# Mutating an antibody Fv against a phage VRR-NUC domain protein

The target is a VRR-NUC domain containing protein from an uncultured Caudovirales phage.

Target sequence: MEMTESEFKDIIIAVAKRYGWLIHHDLPAQNSRGRWGTHIQGDVGFPDLVLLHPVSGKLYIVELKSDKGKLTPGQKRWMMAFENAGIYNTVLKPNDMEYALYLLTNHQI

Starting Fv, numbered sequentially along each chain: VH: QVQLVETGGGLVQPGGSLRLSCEASEINFELLQLTWVRQAPGKGLEWVSLIKPLGKSFLSDSLKGRFTVSRDNSKNTMNLEMNSLRAGDTAVYYCARGPLFNKDVIAVWGQGTTVTVSS VL: AIQLTQSPSSLSASVGDRVTITCQATHDIDDDLNWYQQKPGKAPKLLIYDEDFLMTGVPSRFSGSGFGTTFTFTISSLQPEDIATYFCHQTYDGKSIFGPGTKVEIK

In silico complex, binder last:
């Protein structure tokens, strides 16, 4: 049926690992009161994934969303800053699966 | 910085054809979604078409059957084929794209190429 | 059919004045409304996307607000370099539609 953001993320990470990408991502954790959150220092809204291919040298900054998901203000700030720095960045949704797979598998070694 | 350069504009008679080209100086051209937007003299902006990285294209409903958009990743170009041209197609045609993080918004514009359809 | 309207179609104001332009959509488009500036002989420039987010380098005198069907664009203190035509633009559901434009001039 409809793919969740978490299911989509799991697929993207699995494909990236298979094709030799170094991956950084944060996982939410529960605090002692049962609330979910990501423990960070610095500005909120950093993109979900940093993908670096050590052979080709490609660096992609990727935010993953469900098909109806929107960027938070913090995410917009980070993504705009990466674009201004000349670093490729994109938002991927389950409807972008074909493109996402192309991005991860079409690199030069 | 990314530059978008349109070519192929000119004067054409009604019923004629033109091919517009947009060359991008982006090294990751194959990853871009690209858009055509036109502006008739003294008028507002009208979306014409887009083409996605893998080549799927969309056109304005009023232009289907007369216009076709395509891309050639080996030449870093997007093309607009215009057939059965009418006086109402007279406009400046802009090649454009959104910021990488929001493909549907249009942030990068070429300088435009002028199409004039006149007897 | 889906349409955007803008009011006023043109305006004339003094340097330092607050200027407000309204964009009205025929259906609920959430916050998927953008604002562009176009100076004579130039391509349009994106100022604000997703209703209220300013692009890098856009002066803070520009702002946007609204949600759903009614959106406003404000120049808090009009400057001589702000003479332009301003367009709203909706991208809801992947559909790209521009408003008719509002011409802003200095008295």
């Amino acid at each position: 049926m409809e793919m969740t953001e978490s299911e989509f993320k799991d697929i993207i990470i699995a494909v990236a690992k298979r094709y030799g990408w170094l991956i950084h991502h944060d996982l939410p954790a529960q605090n002692s009161r049962g609330r979910w959150g990501t423990h960070i220092q610095g500005d909120v809204g950093f993109p979900d994934l940093v993908l670096l291919h050590p052979v080709s040298g490609k660096l992609y900054i990727v935010e993953l969303k469900s098909d109806k998901g929107k960027l938070t203000p913090g995410q917009k700030r980070w993504m705009m800053a990466f674009e201004n720095a000349g670093i490729y960045n994109t938002v991927l949704k389950p409807n972008d699966m074909e493109y996402a797979l192309y991005l991860l598998t079409n690199h030069q070694i | 910085q990314v530059q978008l350069v349109e070519t192929g504009g000119g004067l054409v008679q009604p019923g004629g054809s033109l091919r517009l080209s947009c060359e991008a100086s982006e090294i990751n051209f194959e990853l871009l979604q690209l858009t055509w937007v036109r502006q008739a003299p003294g008028k507002g902006l009208e979306w014409v078409s887009l083409i996605k990285p893998l080549g799927k294209s969309f056109l304005s409903d009023s232009l289907k059957g007369r216009f076709t958009v395509s891309r050639d990743n080996s030449k870093n170009t997007m093309n607009l084929e215009m057939n059965s041209l009418r006086a109402g197609d007279t406009a400046v045609y802009y090649c454009a794209r959104g910021p990488l993080f929001n493909k549907d918004v249009i942030a990068v514009w070429g300088q435009g190429t002028t199409v004039t359809v006149s007897s | 059919a889906i349409q955007l309207t803008q009011s006023p179609s043109s305006l004339s104001a003094s340097v330092g004045d607050r200027v407000t332009i309204t964009c009205q959509a025929t259906h609920d488009i959430d916050d998927d409304l953008n604002w562009y500036q176009q100076k004579p002989g130039k391509a349009p420039k994106l100022l604000i996307y997703d209703e209220d987010f300013l692009m890098t380098g856009v002066p803070s005198r520009f702002s946007g607000s609204g949600f759903g069907t009614t959106f406003t664009f404000t120049i808090s203190s009009l400057q001589p370099e702000d003479i332009a035509t301003y367009f709203c633009h909706q991208t809801y559901d992947g559909k790209s539609i521009f408003g008719p434009g509002t011409k802003v001039e200095i008295k």

All structures and binding outcomes here are computed predictions, not laboratory measurements.

## Step 1. VH 101

With VH p.Phe101Lys in CDR-H3, predicted binding is reduced. Phenylalanine rests against the target's helical Met79, Met80 and Glu83, whereas lysine only grazes Asn89. A charged side chain probably suits this methionine-rich surface poorly. The starting Fv remains the working design.

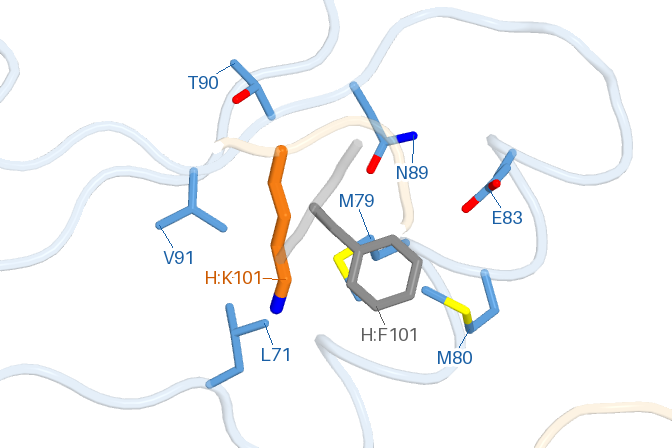
VH p.Phe101Lys near target Met79, Met80, Glu83 and Asn89, with the old side chain gray, the new one orange and target residues blue. These views use one predicted model apiece and draw its polar contacts as dashes; only those that persist from model to model count as bonds in the text.

## Step 2. VL 49

The framework mutation VL p.Tyr49Lys is expected to hurt. Tyrosine lies against target Lys76; its replacement puts two positive charges close together, a likely source of repulsion. Tyrosine stays.

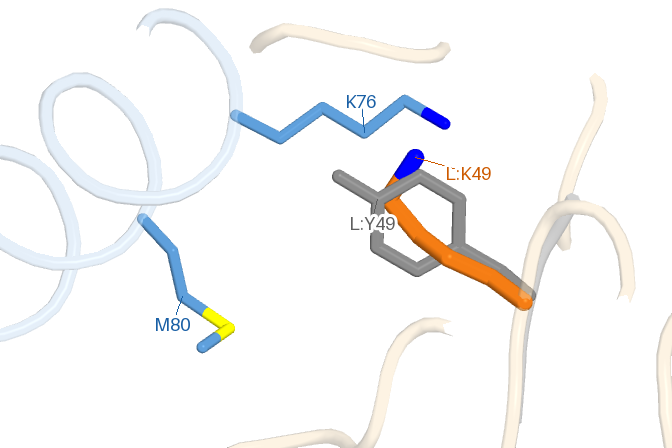
VL p.Tyr49Lys beside target Lys76 and Met80.

## Step 3. VH 31, VL 32 and VL 54

Together, VH p.Leu31Val, VL p.Asp32Trp and VL p.Leu54Tyr are expected to reduce affinity. The shorter VH Val31 retains target Tyr88 and a backbone hydrogen bond to Tyr99, but loses packing against Tyr99, Tyr102 and Leu103. VL Trp32 trades a salt bridge to target Lys70 for packing, and VL Tyr54 finds no lasting contact. Their effects cannot be separated, and none is kept.

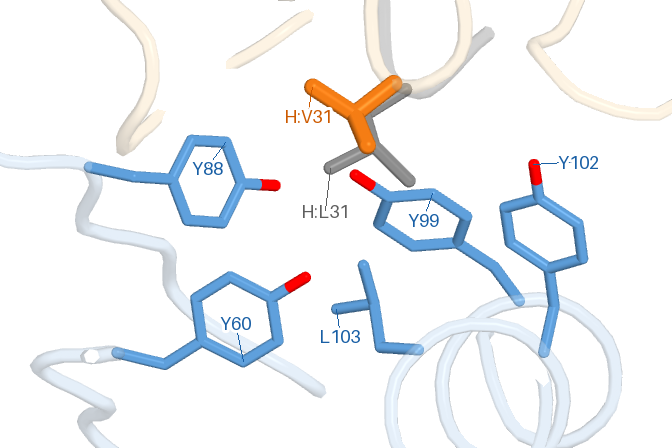
VH p.Leu31Val among target Tyr88, Tyr99, Tyr102 and Leu103.

## Step 4. VH 100

Predicted binding is improved by VH p.Leu100Tyr in CDR-H3. Tyrosine preserves leucine's backbone hydrogen bond to target Glu83 and its packing against Glu83, Tyr88 and Asn89, while also reaching Ile87. Either the extra reach or the polar hydroxyl may contribute. This becomes the working design.

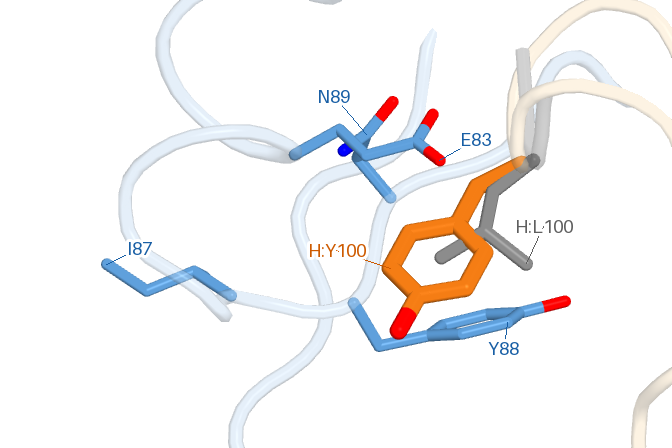
VH p.Leu100Tyr with target Glu83, Ile87, Tyr88 and Asn89.

## Step 5. VH 100

VH p.Tyr100Asp leaves predicted binding essentially unchanged. Aspartate packs only against target Tyr88 and brings a like charge near Glu83. However, the backbone hydrogen bond to Glu83 survives, another forms to Thr90, and neighbouring VH Pro99 and Phe101 settle against Glu83, perhaps compensating. Tyrosine is retained.

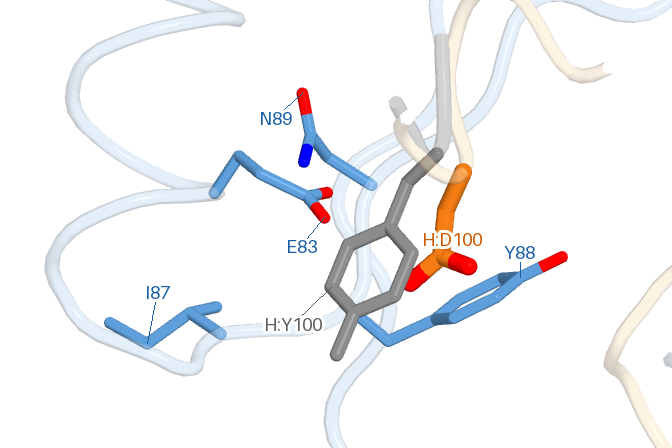
VH p.Tyr100Asp near target Glu83, Tyr88 and Asn89.

## Step 6. VL 31

After VL p.Asp31Ile in CDR-L1, predicted binding is about the same. A salt bridge to the target's loop residue Lys70 gives way to a glancing contact, suggesting that this charge pair contributes little on its own. The mutation is set aside.

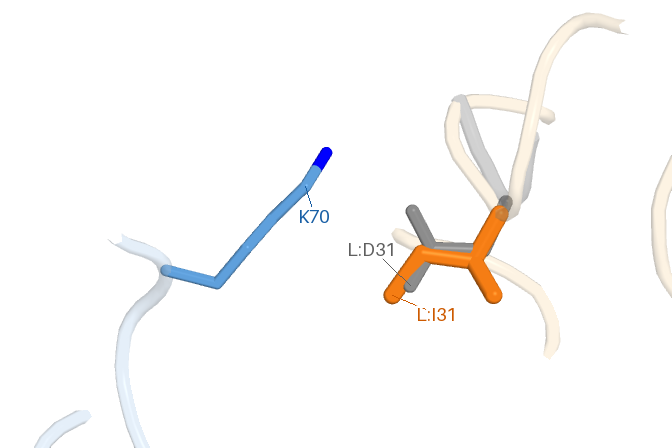
VL p.Asp31Ile beside target Lys70.

## Step 7. VH 100

VH p.Tyr100Gln is expected neither to help nor to hurt. Glutamine keeps the backbone hydrogen bond to target Glu83 and packing against Tyr88, but gives up the ring's other contacts. An aromatic side chain thus appears optional here. The working design keeps tyrosine.

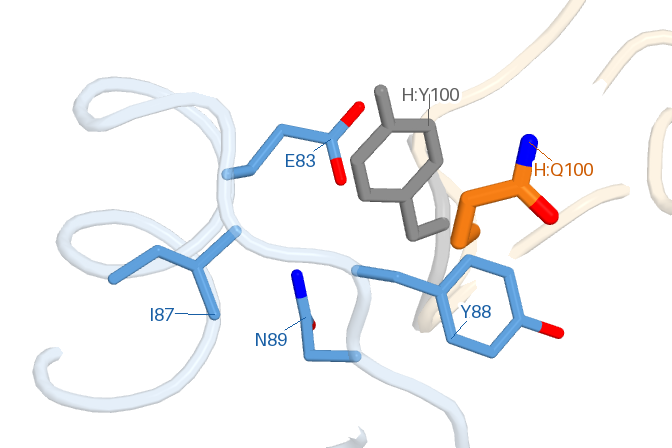
VH p.Tyr100Gln near target Glu83, Ile87 and Tyr88.

## Step 8. VH 31, 100 and 103

Combining VH p.Leu31Trp, p.Tyr100Gln and p.Lys103Leu reduces predicted binding. VH Trp31 holds target Tyr60 and Tyr88 but loses Tyr102, Leu103 and the backbone hydrogen bond to Tyr99. VH Gln100 adds a hydrogen bond to the backbone of target Asn89, while VH Leu103 loses lysine's faint contacts. Since glutamine alone is neutral, suspicion falls on the other two mutations, particularly the bulky tryptophan. All are dropped.

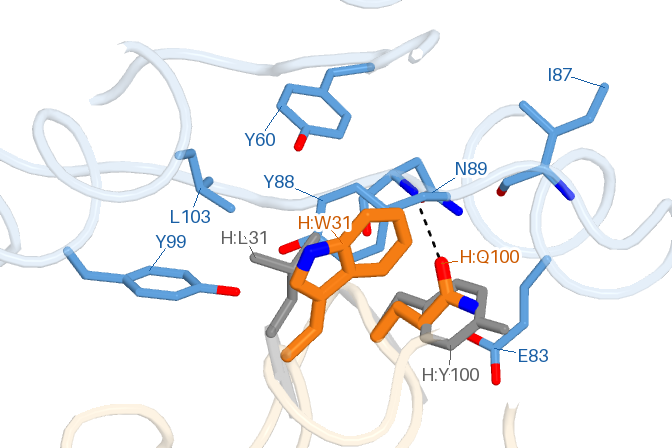
VH p.Tyr100Gln and p.Leu31Trp with target Tyr60, Glu83, Tyr88 and Tyr99.

## Step 9. VH 54

In CDR-H2, VH p.Leu54Asn is expected to reduce affinity. Leucine lies against the target's helical Glu98 and Tyr102; asparagine offers a hydrogen bond to Glu98 instead. That bond apparently cannot repay the lost nonpolar contact, so leucine stays.

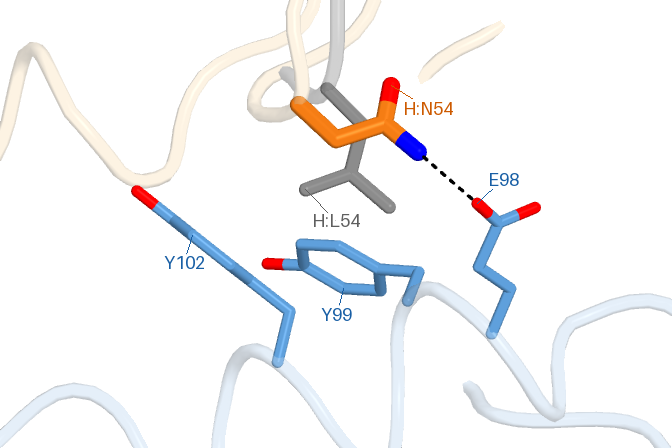
VH p.Leu54Asn beside target Glu98 and Tyr102.

## Step 10. VL 32

Predicted binding is effectively unchanged by VL p.Asp32Gln. In the working design this aspartate only brushes target Lys70, so little seems lost when glutamine makes no stable contact. It is not carried forward.

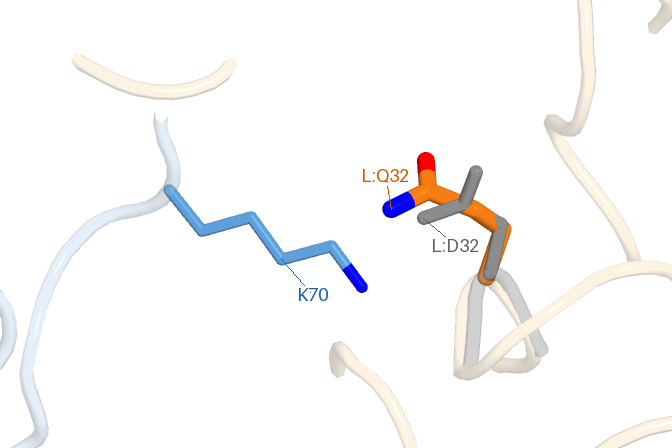
VL p.Asp32Gln near target Lys70.

## Step 11. VH 57, VL 30 and VL 49

The combination of VH p.Ser57Thr, VL p.Asp30Gln and VL p.Tyr49His is expected to enhance affinity. VH 57 has no lasting target contact before or after. VL Gln30 gives up a salt bridge to target Lys70, and VL His49 withdraws to the edge of target Lys76, against which VH Phe101 and VL Asp50 now pack. That rearrangement may help, but the contacts single out no cause. All three enter the working design.

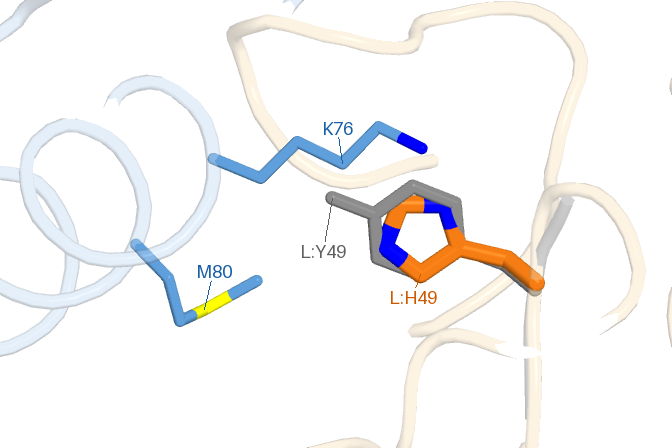
VL p.Tyr49His beside target Lys76 and Met80.

## Step 12. VH 32

With VH p.Leu32Arg in CDR-H1, predicted binding holds roughly level. Leucine skims target Tyr88, whereas arginine forms a salt bridge with Glu83. Losses elsewhere may offset this, including VH Tyr100 packing against target Glu83 and VH Phe101 against target Lys76. Leucine remains.

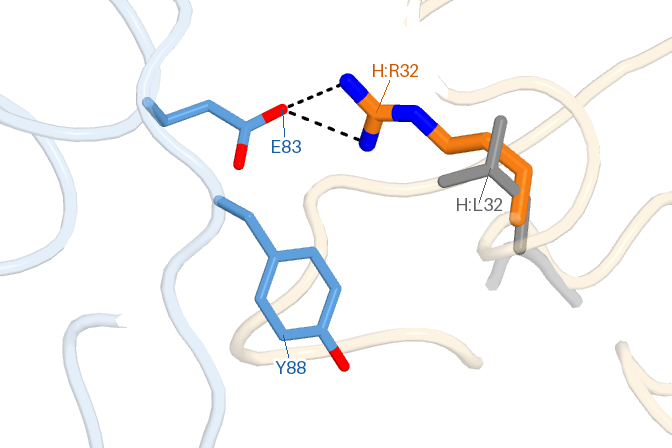
VH p.Leu32Arg with target Glu83 and Tyr88.

## Step 13. VH 27, 54 and 101

Predicted binding is reduced when VH p.Ile27Leu, p.Leu54Gly and p.Phe101Trp come together. VH 27 has no stable target contact either way. VH Gly54 surrenders packing against target Glu98 and Tyr102. VH Trp101 keeps target Met79 and Met80 but exchanges Leu71 and Lys76 for Asn89. Either loss could matter, and the set is discarded.

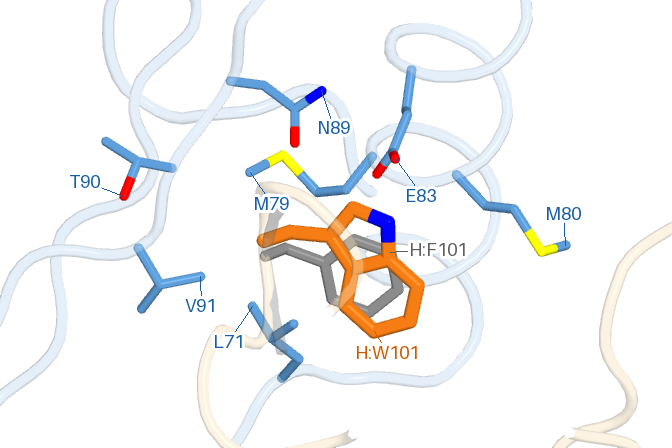
VH p.Phe101Trp among target Leu71, Met79, Met80 and Asn89.

## Step 14. VH 100, VL 49 and VL 55

VH p.Tyr100Phe, VL p.His49Tyr and VL p.Met55Ser are together expected to hurt greatly. VH Phe100 keeps target Glu83 and Tyr88 but loses Asn89. VL Ser55 lets go of target Met80, which the restored VL Tyr49 now contacts, and VH Leu31 loses its backbone hydrogen bond to target Tyr99. The disturbance spans both chains, with no single mutation clearly responsible. The working design stands.

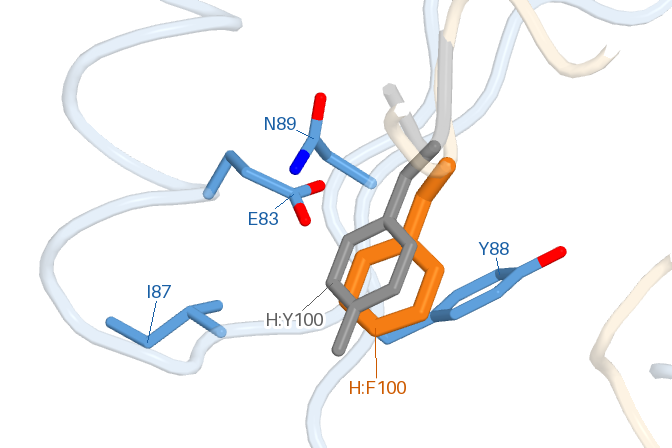
VH p.Tyr100Phe near target Glu83, Tyr88 and Asn89.

## Step 15. VH 32, 53 and 54

Predicted binding falls sharply with VH p.Leu32Ser, p.Pro53Gly and p.Leu54Phe. VH Ser32 leaves target Tyr88, and VH Gly53 loses proline's packing against target Tyr99, although VH Phe54 covers target Glu98, Tyr99 and Tyr102. CDR-H3 also loses packing. Swapping rigid proline for flexible glycine may loosen CDR-H2, but that effect is not isolated. None is adopted.

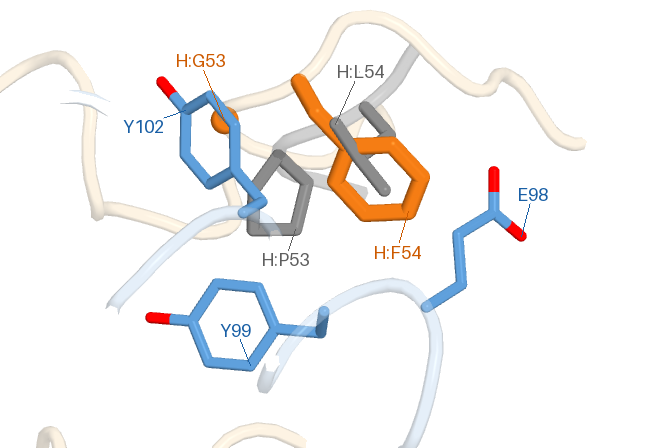
VH p.Leu54Phe and p.Pro53Gly beside target Glu98, Tyr99 and Tyr102.

## Step 16. VH 28

VH p.Asn28Glu in CDR-H1 is expected to help. Asparagine packs only against target Tyr88. The longer, negatively charged glutamate keeps that contact and reaches two strand residues, forming a salt bridge with Lys58 and a hydrogen bond with Tyr60. VH Glu30 and Leu31 also gain target His107. Adding complementary polar contacts while preserving packing plausibly explains the gain, and the mutation is kept.

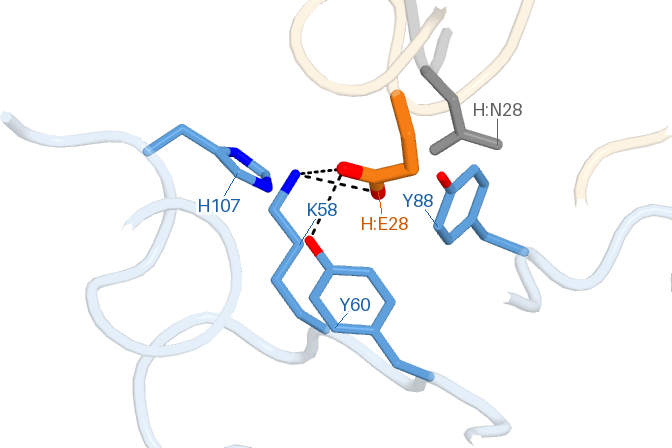
VH p.Asn28Glu with target Lys58, Tyr60, Tyr88 and His107.

## What the target asks of a binder

The best design overall carries VH p.Asn28Glu, p.Ser57Thr and p.Leu100Tyr with VL p.Asp30Gln and p.Tyr49His. Its predicted binding is greatly improved over the start, and its interface is modelled with confidence.

Final Fv: VH: QVQLVETGGGLVQPGGSLRLSCEASEIEFELLQLTWVRQAPGKGLEWVSLIKPLGKTFLSDSLKGRFTVSRDNSKNTMNLEMNSLRAGDTAVYYCARGPYFNKDVIAVWGQGTTVTVSS VL: AIQLTQSPSSLSASVGDRVTITCQATHDIQDDLNWYQQKPGKAPKLLIHDEDFLMTGVPSRFSGSGFGTTFTFTISSLQPEDIATYFCHQTYDGKSIFGPGTKVEIK

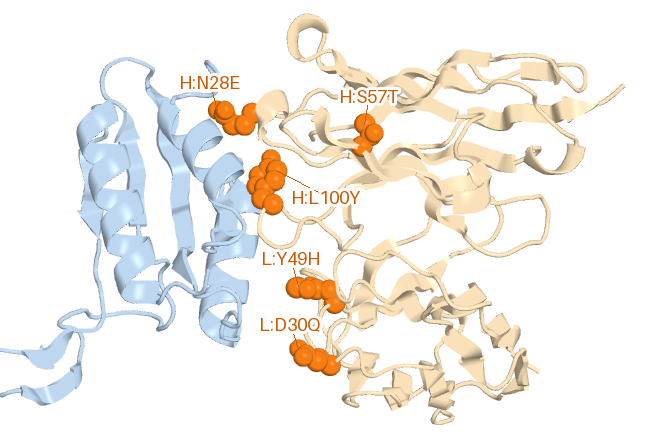
The final complex, with the target pale blue, the binder pale orange and side chains differing from the start as orange spheres.

The predictions favor nonpolar cover for two target surfaces. VH Leu31, Pro53 and Leu54 share the patch around target Tyr88, Tyr99, Tyr102 and Leu103, while VH Phe101 and VL Met55 meet the one around target Met80. The evidence is most direct for leucine at VH 54 and phenylalanine at VH 101, where single polar replacements fare worse. Both smaller and larger residues at VH 31 lose contacts, though only combinations test them.

Among polar contacts, the predictions favor glutamate at VH 28, facing target Lys58 and Tyr60. VH 100 keeps its backbone hydrogen bond to target Glu83 in every variant, with tyrosine preferred to leucine and roughly matched by aspartate or glutamine. VH Arg97 also pairs with target Glu83, and VL Asp50 with target Lys76, though neither is tested. Individual salt bridges to target Lys70 appear dispensable.

The predictions argue against lysine at VL 49, beside target Lys76, and against giving up nonpolar packing at VH 54 or 101 for a polar side chain.